The target is the pyocin activator protein PrtN, modelled with this sequence: MSDLVKRLESQFNTALLPAETVRVNFFPHLSEDTFNRRARANDLGFPIIRTDRSQKAAMFVHVDDLASYLESRRTVAVHEHVTLSRSMSHA
The starting binder is an antibody Fv, heavy chain HC and light chain LC, each numbered sequentially from its first residue: VH: QVQLQQPGAELVKPGASVKLSCKASGYDIAADHMHWVKQRPGRGLEWIGRIFPYTGDTKYNEKFKSKATLTVDKPSSTAYMQLSSLTSEDSAVYYCARQDTSEIGGMRYWGQGTTVTVSS VL: QAVVTQESALTTSPGETVTLTCRSSTGAVGDDQIFNWVQEKPDHLFTGLIGGTSDRVPGVPARFSGSLIGNKAALTITGAQTEDEAIYFCALIYNGLTVFGGGTKLTVL

Computed backbone of the complex, before any changes:
Amino acid sequence: MSDLVKRLESQFNTALLPAETVRVNFFPHLSEDTFNRRARANDLGFPIIRTDRSQKAAMFVHVDDLASYLESRRTVAVHEHVTLSRSMSHA
Amino acid sequence: QVQLQQPGAELVKPGASVKLSCKASGYDIAADHMHWVKQRPGRGLEWIGRIFPYTGDTKYNEKFKSKATLTVDKPSSTAYMQLSSLTSEDSAVYYCARQDTSEIGGMRYWGQGTTVTVSS
Amino acid sequence: QAVVTQESALTTSPGETVTLTCRSSTGAVGDDQIFNWVQEKPDHLFTGLIGGTSDRVPGVPARFSGSLIGNKAALTITGAQTEDEAIYFCALIYNGLTVFGGGTKLTVL
């Protein structure tokens, strides 16, 4: 179990975050309309949970899935940092 | 530079299986979705499916669910697609393509494709 | 399932503005649908152009833009160049699935 899941649950006081909370905190570069369209199309890289099957149902993200997504982005950032450091030291 | 390296050609017999590789360089394969796409001459593109390498989660075009299996070997930064029970209809060029879902989305980088020829 | 339709061919001239369109068989573009655009140049050279319907992939020239026009997705090339001669595919994304259009061959004369 990831320590990140515990931290996210503590920060937001829920295991199930409203999609707009996720957007504001982790995707502020996407407008609400763009983010929601991608969420409805299942194009964000993590599952979207709706409380029923209605297209009008509120959208949520489970902290487990959000944590997995964020850790995947951390992996990219670590790789880029190591690569940049090697270029500087070998230049 | 981000590159997706695929073998140029595979010659296989009907009824056999083949495992196509897509080796990523210049980025960590675990971070982005990897798509697989089929192209037959004069027939445009068919989406086969995608894999999220970090979790192993997959989504398939229903047409290919019994034909294709997508996997990733993270240590070697290589995505794989296995095609089973090959027929002449499977002769095509197969591409891998990377999608960065954290930003704008879309299939940003493509391999140059593997030509699969199924012949007796 | 959805069928995605594009013009089979278009011809333009250097400096002209040209718009390629992409339509889903489901009719009007829903708020759960995304259209992406991909360029194929000779020898199977594919490059992503547009993601999220309207967002240019980093490194793609500014003359390329994506939009929705009525019930269609559109790729507009403002000031076409001879190197833009290529086949352009749109891709509809919905419910985590991708469906490609038949592609538009753009000729720049």
All structures and binding effects here are computed estimates, not measurements, and would need experimental confirmation.

The first candidate carries LC Tyr94Ala, in CDR-L3. In the working design, LC Tyr94 sits at the edge of the interface and makes only marginal contact with target Ala41. Computationally, the binder carrying LC Tyr94Ala binds about as well as the working design, which stays unchanged. LC Ala94 keeps the same marginal contact with target Ala41. The tyrosine ring probably contributes little here, since removing it changes so little.

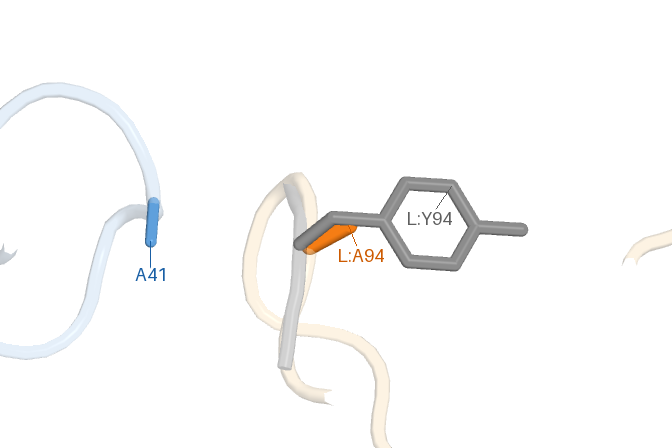
LC Tyr94Ala beside target Ala41, with the old side chain in gray, the new one in orange and the target residue in blue. The close-ups each come from a single predicted structure, whose polar contacts are dashed; the discussion ignores those that don't recur across predictions.

The next mutation is HC Phe52His, in CDR-H2. HC Phe52 rests against target Ser72. In terms of binding the target, HC Phe52His presumably makes the binder on par with the working design, and it is not carried forward. HC His52 now lies against target Gly45, while HC Ala31 loses its packing on target Val76 and HC Tyr54 its packing on target Glu71. Histidine is still a flat aromatic ring, which may be why the swap is tolerated despite these shifts.

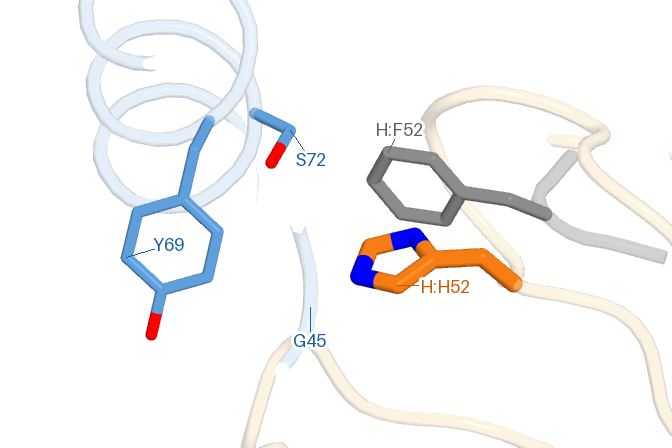
HC Phe52His, drawn with target Gly45, Tyr69 and Ser72.

Also in CDR-H2 is HC Tyr54Glu. HC Tyr54 lays its ring across target Ser68, Glu71 and Ser72. HC Tyr54Glu vs. the working design: predicted to be far weaker, so HC Tyr54 stays. The model gives no reliable placement for HC Glu54, so its new contacts cannot be read. A likely reason is that the mutation trades a broad aromatic surface for a negative charge close to target Glu71, which is also negative.

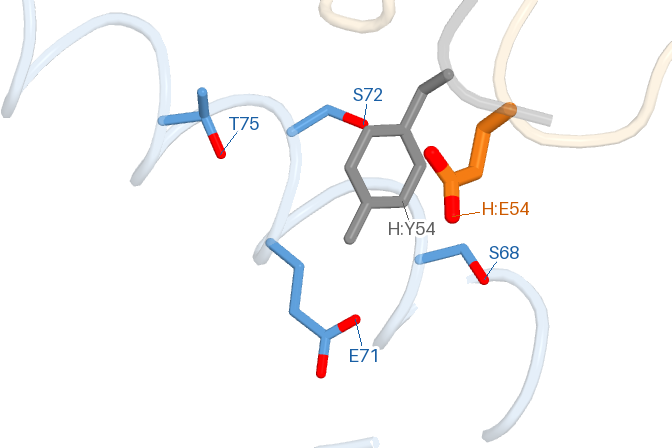
HC Tyr54Glu, drawn with target Ser68, Glu71, Ser72 and Thr75.

The next candidate pairs a mutation in CDR-H3 with one in CDR-L1: HC Thr101Pro + LC Gln33Tyr. HC Thr101 makes a backbone hydrogen bond to target Arg38 and packs against target Gly45. LC Gln33 makes a backbone hydrogen bond to target Arg37. The pair is predicted to impair binding, and neither mutation is kept. Neither new residue is positioned with confidence, so the contacts do not explain the loss, and this candidate alone cannot say which mutation is responsible.

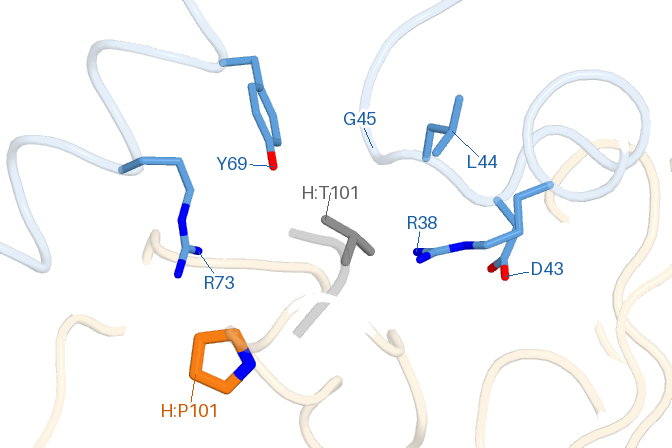
HC Thr101Pro, laid onto the earlier design's pose, with target Arg38, Asp43, Leu44, Gly45, Tyr69 and Arg73.

Entry type: variant. Change: LC Asp32Ser, in CDR-L1. LC Asp32 packs against target Arg40 and hydrogen-bonds to target Gln55. Predicted verdict: destabilizing for binding, and the working design keeps LC Asp32. No trustworthy position emerges for LC Ser32. Serine is polar but uncharged, so the likely cost is the loss of a negative charge next to the positive target Arg40.

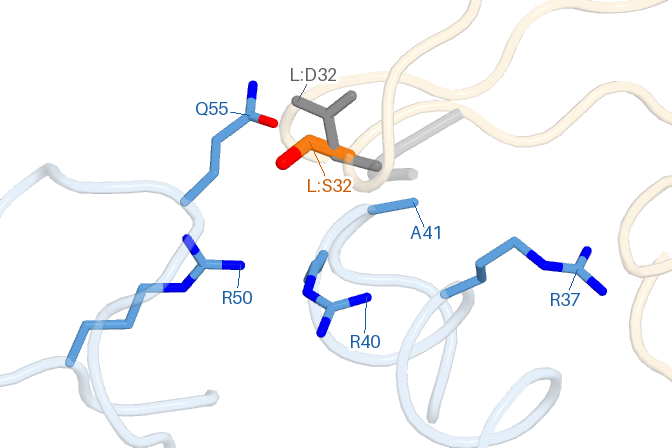
LC Asp32Ser, drawn with target Arg37, Arg40, Ala41, Arg50 and Gln55.

It is the HC Thr101Pro variant whose binding to the target is assessed here, this time without a light-chain change. HC Thr101 still offers its backbone hydrogen bond to target Arg38 and its packing on target Gly45. The predicted binding is on par with that of the working design, which stays as it is. HC Pro101 keeps the backbone hydrogen bond and packs on target Tyr69 instead of Gly45, while LC Ile34 loses its packing on target Arg38. Keeping the backbone link may be what makes the swap tolerable. The earlier loss with LC Gln33Tyr therefore points to the tyrosine, or to the combination, rather than to the proline alone.

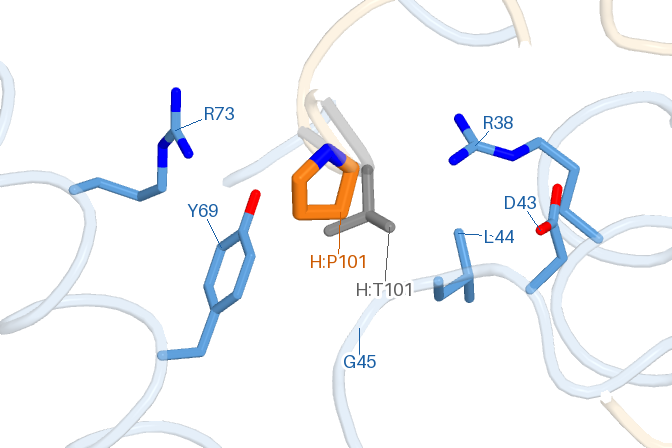
HC Thr101Pro as a single mutation, with target Arg38, Asp43, Leu44, Gly45, Tyr69 and Arg73.

The next candidate joins CDR-H1 and CDR-L1 mutations: HC Ala31Gly + LC Ile34Val. HC Ala31 makes a backbone hydrogen bond to target Arg73 and packs on target Val76; LC Ile34 packs on target Arg37 and Arg38. Computationally, the binder carrying HC Ala31Gly + LC Ile34Val binds better than the working design, and both mutations are carried forward. HC Gly31 keeps the backbone hydrogen bond but gives up the packing on Val76. LC Val34 holds its two arginine contacts and adds target Ala41. The slimmer valine may fit this surface more closely, but the two mutations are not separated, so neither can claim the gain.

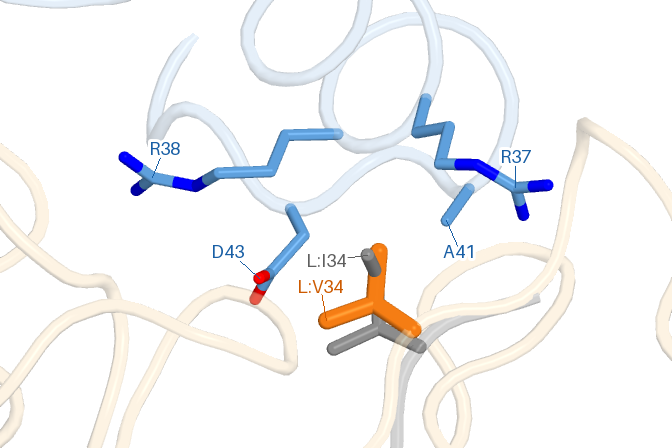
LC Ile34Val, drawn with target Arg37, Arg38, Ala41 and Asp43.

Back in CDR-H3, the mutation is HC Thr101His. In the new working design, HC Thr101 makes its backbone hydrogen bond to target Arg38, a side-chain hydrogen bond to the backbone of target Leu44, and packing contacts with target Leu44 and Gly45. In terms of binding the target, HC Thr101His presumably makes the binder equivalent to the working design, and it is not adopted. HC His101 keeps the packing on both residues but loses both hydrogen bonds. Its larger ring may compensate, though the contacts do not show this directly.

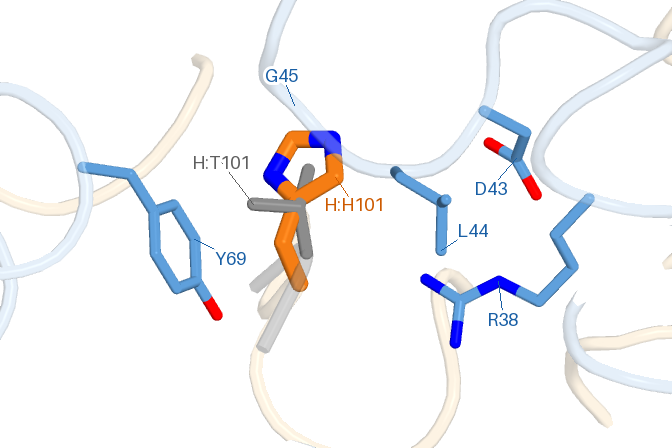
HC Thr101His, drawn with target Arg38, Asp43, Leu44, Gly45 and Tyr69.

Next comes HC Tyr54His + HC Gly105Gln, in CDR-H2 and CDR-H3. HC Tyr54 packs on target Ser68, Glu71 and Ser72 and now also hydrogen-bonds to Glu71. HC Gly105 grazes target Arg38 and Asp43. HC Tyr54His + HC Gly105Gln vs. the working design: much weaker by prediction, and both original residues remain. Neither replacement has a dependable modelled position. Histidine is aromatic but smaller than tyrosine, so lost surface is a plausible part of the cost; the contribution of HC Gln105 stays unknown.

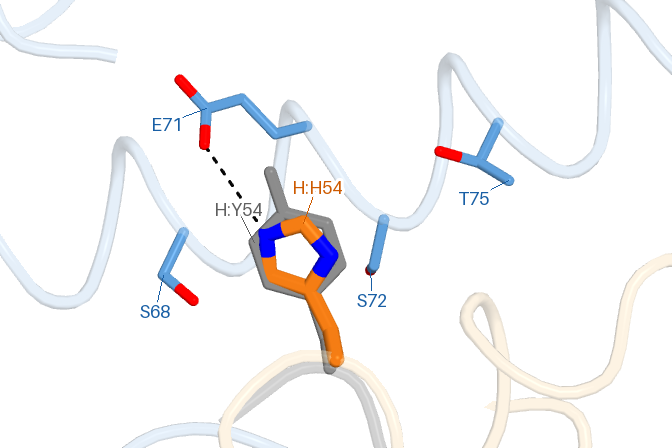
HC Tyr54His, drawn with target Ser68, Glu71, Ser72 and Thr75.

The next candidate carries HC Asp28Glu + LC Asp32Met, in CDR-H1 and CDR-L1. HC Asp28 packs on target Thr75, and LC Asp32 packs on target Arg40. The combination is predicted to impair binding severely, and neither mutation is kept. HC Glu28 touches target Thr75 and Val76, and LC Met32 touches target Arg40 and Gln55, so local contact actually grows. Elsewhere, HC Asp100 loses its salt bridge with target Arg73, and LC Gly30 and LC Gln33 lose their backbone hydrogen bonds to target Arg37. Methionine cannot supply the negative charge of LC Asp32, a likely contributor given the earlier loss with serine, but the pair is not separated.

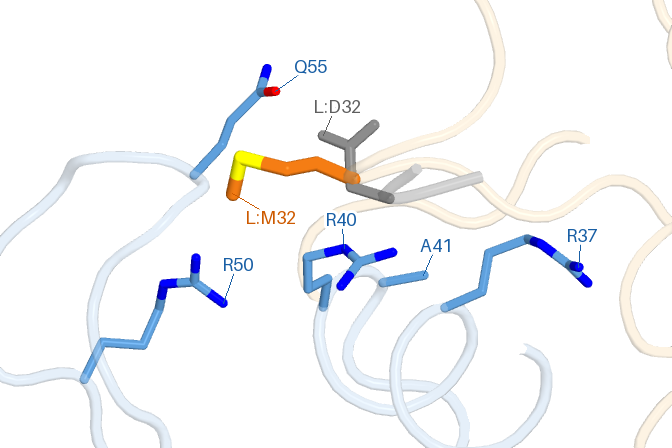
LC Asp32Met, drawn with target Arg37, Arg40, Ala41, Arg50 and Gln55.

Entry type: variant. Change: HC Gly26Ser + HC Gly31Glu + HC Asp32Gly, all in CDR-H1. HC Gly26 makes slight contact with target His79, HC Gly31 gives a backbone hydrogen bond to target Arg73, and HC Asp32 forms a salt bridge with the same arginine. Predicted verdict: strongly destabilizing for binding, and none of the three is carried forward. The model cannot settle any of the new residues. Glycine at HC 32 has no charge to pair with target Arg73, which probably hurts, but the other two mutations may share the blame.

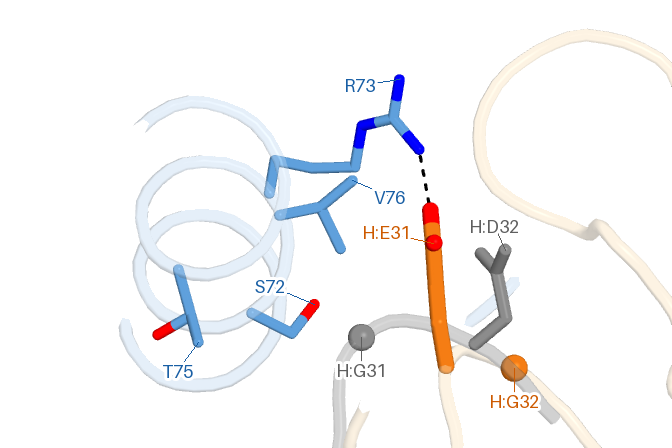
HC Gly31Glu and HC Asp32Gly, drawn with target Ser72, Arg73, Thr75 and Val76.

It is the HC Thr101Ser + LC Asp32Pro + LC Gly52Arg variant whose binding to the target is assessed here. HC Thr101 holds its hydrogen bonds to target Arg38 and the Leu44 backbone and packs on target Leu44 and Gly45. LC Asp32 packs on target Arg40, and LC Gly52, in CDR-L2, brushes target Arg38. The predicted binding is far weaker than that of the working design, which remains unchanged. All three new residues are left without a confident placement. Proline at LC 32 again removes the negative charge near target Arg40, a probable factor, though the triple change cannot prove it.

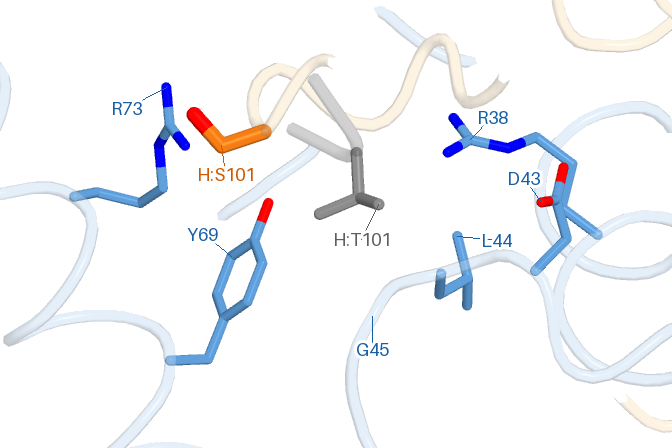
HC Thr101Ser, laid onto the earlier design's pose, with target Arg38, Asp43, Leu44, Gly45, Tyr69 and Arg73.

The next candidate combines HC Gly31Glu + HC His33Ile + LC Gly30Ala. HC Gly31 makes its backbone hydrogen bond to target Arg73, HC His33 packs on target Gly45, and LC Gly30 makes a backbone hydrogen bond to target Arg37. Computationally, this binder performs far less well than the working design, and all three mutations are dropped. None of the replacements is confidently posed, so the contacts give no explanation. HC Glu31 now appears in two strongly unfavorable combinations, which raises suspicion without isolating it.

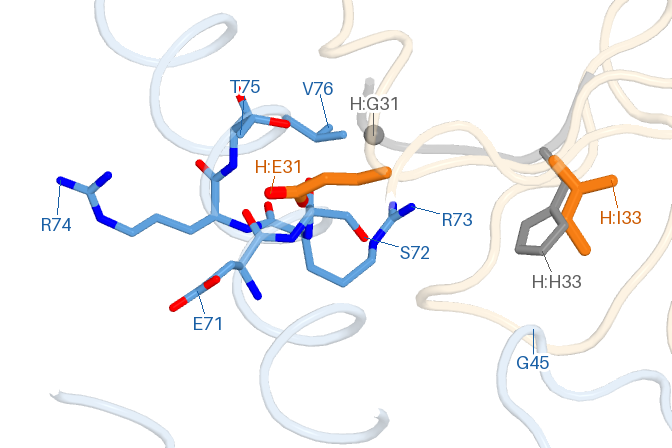
HC Gly31Glu and HC His33Ile, laid onto the earlier design's pose, with target Gly45, Glu71, Ser72, Arg73, Arg74, Thr75 and Val76.

Next is HC Ile104Val + LC Asp31Glu + LC Ile93Thr, in CDR-H3, CDR-L1 and CDR-L3. HC Ile104 lightly touches target Arg38, LC Asp31 packs on target Arg40 and forms a salt bridge with it, and LC Ile93 packs on target Asp43. In terms of binding the target, the triple mutation presumably makes the binder superior to the working design, and all three are carried forward. LC Glu31 keeps both the packing and the salt bridge, LC Thr93 stays against Asp43, and HC Val104 makes light contact with target Leu30 and Arg38. HC Asp28 exchanges target Thr75 for Val76, while HC His33 and HC Phe52 lose their packing on target Gly45 and Ser72. Threonine is more polar than isoleucine and may suit charged Asp43 better, but the gain belongs to the set.

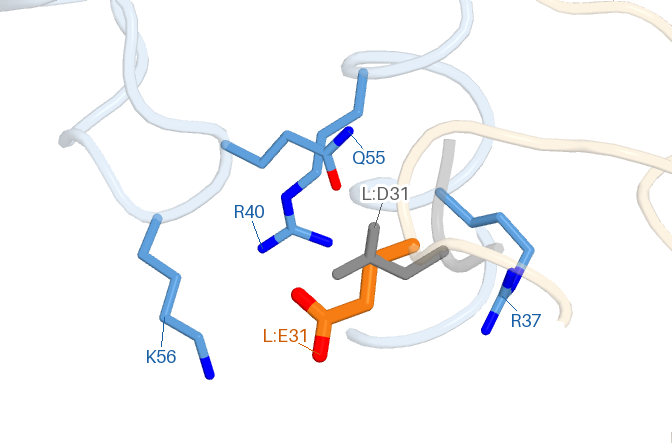
LC Asp31Glu, drawn with target Arg37, Arg40, Gln55 and Lys56.

The next pair is HC Ser102Arg + LC Gly30Leu, in CDR-H3 and CDR-L1. HC Ser102 makes a backbone hydrogen bond to target His29, and it hydrogen-bonds to and packs on target Arg73. LC Gly30 makes its backbone hydrogen bond to target Arg37. HC Ser102Arg + LC Gly30Leu vs. the working design: weaker, according to the prediction, and neither is retained. Both backbone hydrogen bonds survive, but HC Thr101 loses its packing on target Leu44 and HC Glu103 its backbone hydrogen bond to target Arg38. HC Arg102 brings a positive charge close to target Arg73, a likely source of repulsion; the effect of LC Leu30 is not isolated.

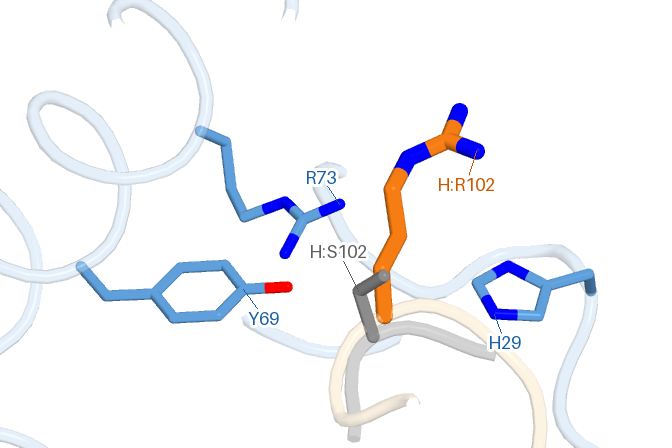
HC Ser102Arg, drawn with target His29, Tyr69 and Arg73.

At the same heavy-chain position, the next mutation is HC Ser102Ala. HC Ser102 still has its backbone hydrogen bond to target His29 and its hydrogen bond and packing with target Arg73. HC Ser102Ala is predicted to improve binding, and it joins the working design. HC Ala102 keeps the backbone bond and the packing but loses the hydrogen bond to Arg73. Elsewhere, the side chain of HC Arg50 gains a hydrogen bond to the backbone of target Asn42, and HC Phe52 packs on target Tyr69 and Ser72. These gains may outweigh the lost polar contact.

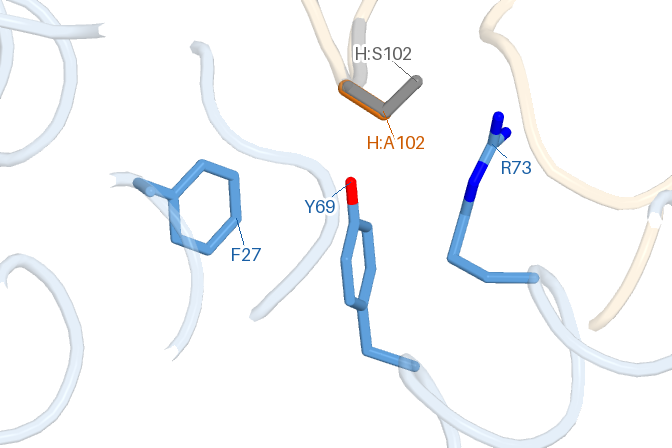
HC Ser102Ala, drawn with target Phe27, Tyr69 and Arg73.

Entry type: variant. Change: HC Ala102Val. HC Ala102 contributes its backbone hydrogen bond to target His29 and packs on target Arg73. Predicted verdict: strongly destabilizing for binding, so HC Ala102 stays. HC Val102 preserves both local contacts, yet HC Arg50 loses its hydrogen bond to the Asn42 backbone, HC Phe52 its packing on target Tyr69, and HC Thr101 its packing on target Leu44. Valine's extra bulk may disturb these neighbors.

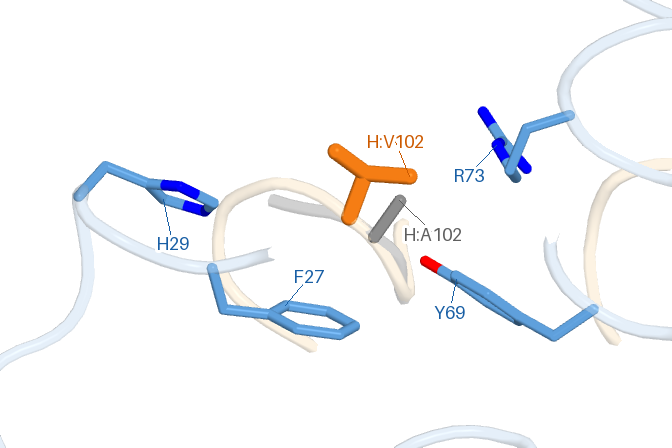
HC Ala102Val, drawn with target Phe27, His29, Tyr69 and Arg73.

It is the LC Asp55Lys + LC Tyr94Asn variant whose binding to the target is assessed here. LC Asp55, in CDR-L2, makes faint contact with target Leu30 and Thr34, and LC Tyr94 does the same with target Ala41. The predicted binding is far weaker than that of the working design, and neither mutation is adopted. Both new side chains lack a reliable pose. Since LC Tyr94Ala was predicted neutral, the charge reversal at LC 55 is the likelier problem, although asparagine at LC 94 was never tested alone.

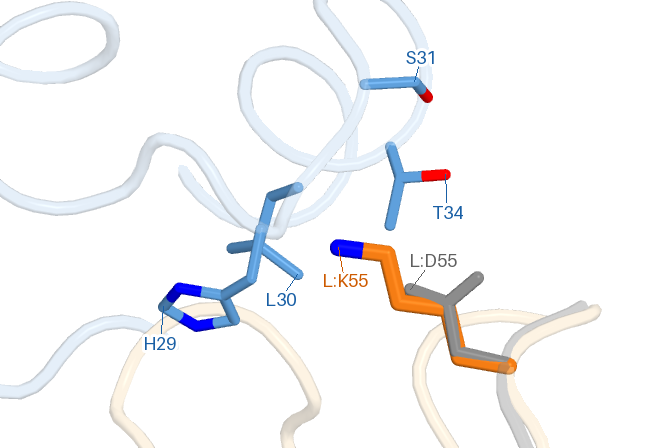
LC Asp55Lys, laid onto the earlier design's pose, with target His29, Leu30, Ser31 and Thr34.

The overall best is therefore the working design as it stands after HC Ser102Ala. It carries HC Ala31Gly + HC Ser102Ala + HC Ile104Val and LC Asp31Glu + LC Ile34Val + LC Ile93Thr, and it is predicted to bind far better than the starting binder.

Its sequence is: VH: QVQLQQPGAELVKPGASVKLSCKASGYDIAGDHMHWVKQRPGRGLEWIGRIFPYTGDTKYNEKFKSKATLTVDKPSSTAYMQLSSLTSEDSAVYYCARQDTAEVGGMRYWGQGTTVTVSS VL: QAVVTQESALTTSPGETVTLTCRSSTGAVGEDQVFNWVQEKPDHLFTGLIGGTSDRVPGVPARFSGSLIGNKAALTITGAQTEDEAIYFCALTYNGLTVFGGGTKLTVL

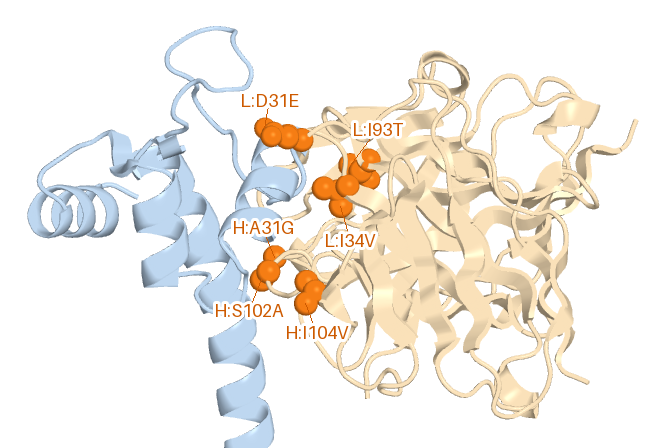
The whole final complex, with the target in pale blue, the binder in pale orange and the side chains that differ from the start as orange spheres.

Taken together, the predictions favor a binder that answers this target's many arginines with negative charge. HC Asp32 pairs with target Arg73 and LC Glu31 with target Arg40. LC Asp32 also sits against Arg40, and every replacement tried there, whether serine, methionine or proline, accompanies a predicted loss, though only serine was tested alone. Adding positive charge looks risky: arginine at HC 102 and LC 52 and lysine at LC 55 all appear in candidates predicted to be weaker, each alongside other mutations.

HC 54 favors a large aromatic side chain that can cover target Ser68, Glu71 and Ser72. Glutamate alone is predicted to be far worse there, and histidine fares no better in a pair. HC 52 is more forgiving, with phenylalanine and histidine predicted to be equivalent in the starting binder. HC 102 favors a small side chain: alanine is predicted to beat serine, valine to be strongly unfavorable, and arginine to be unfavorable in its pair. HC 101 appears to tolerate threonine, proline or histidine; serine was tried only within a losing triple, so it stays unresolved.

Small residues also seem to suit HC 31, where glycine is part of a predicted gain and glutamate part of two large predicted losses. LC Val34 and LC Thr93 likewise arrive in improved combinations, so their individual value remains open. Finally, backbone hydrogen bonds from HC Gly31, HC Thr101, HC Ala102, HC Glu103 and LC Gly30, Gln33, Asn95 and Gly96 run through much of the interface. The predictions favor leaving those loops undisturbed while tuning the side chains around them.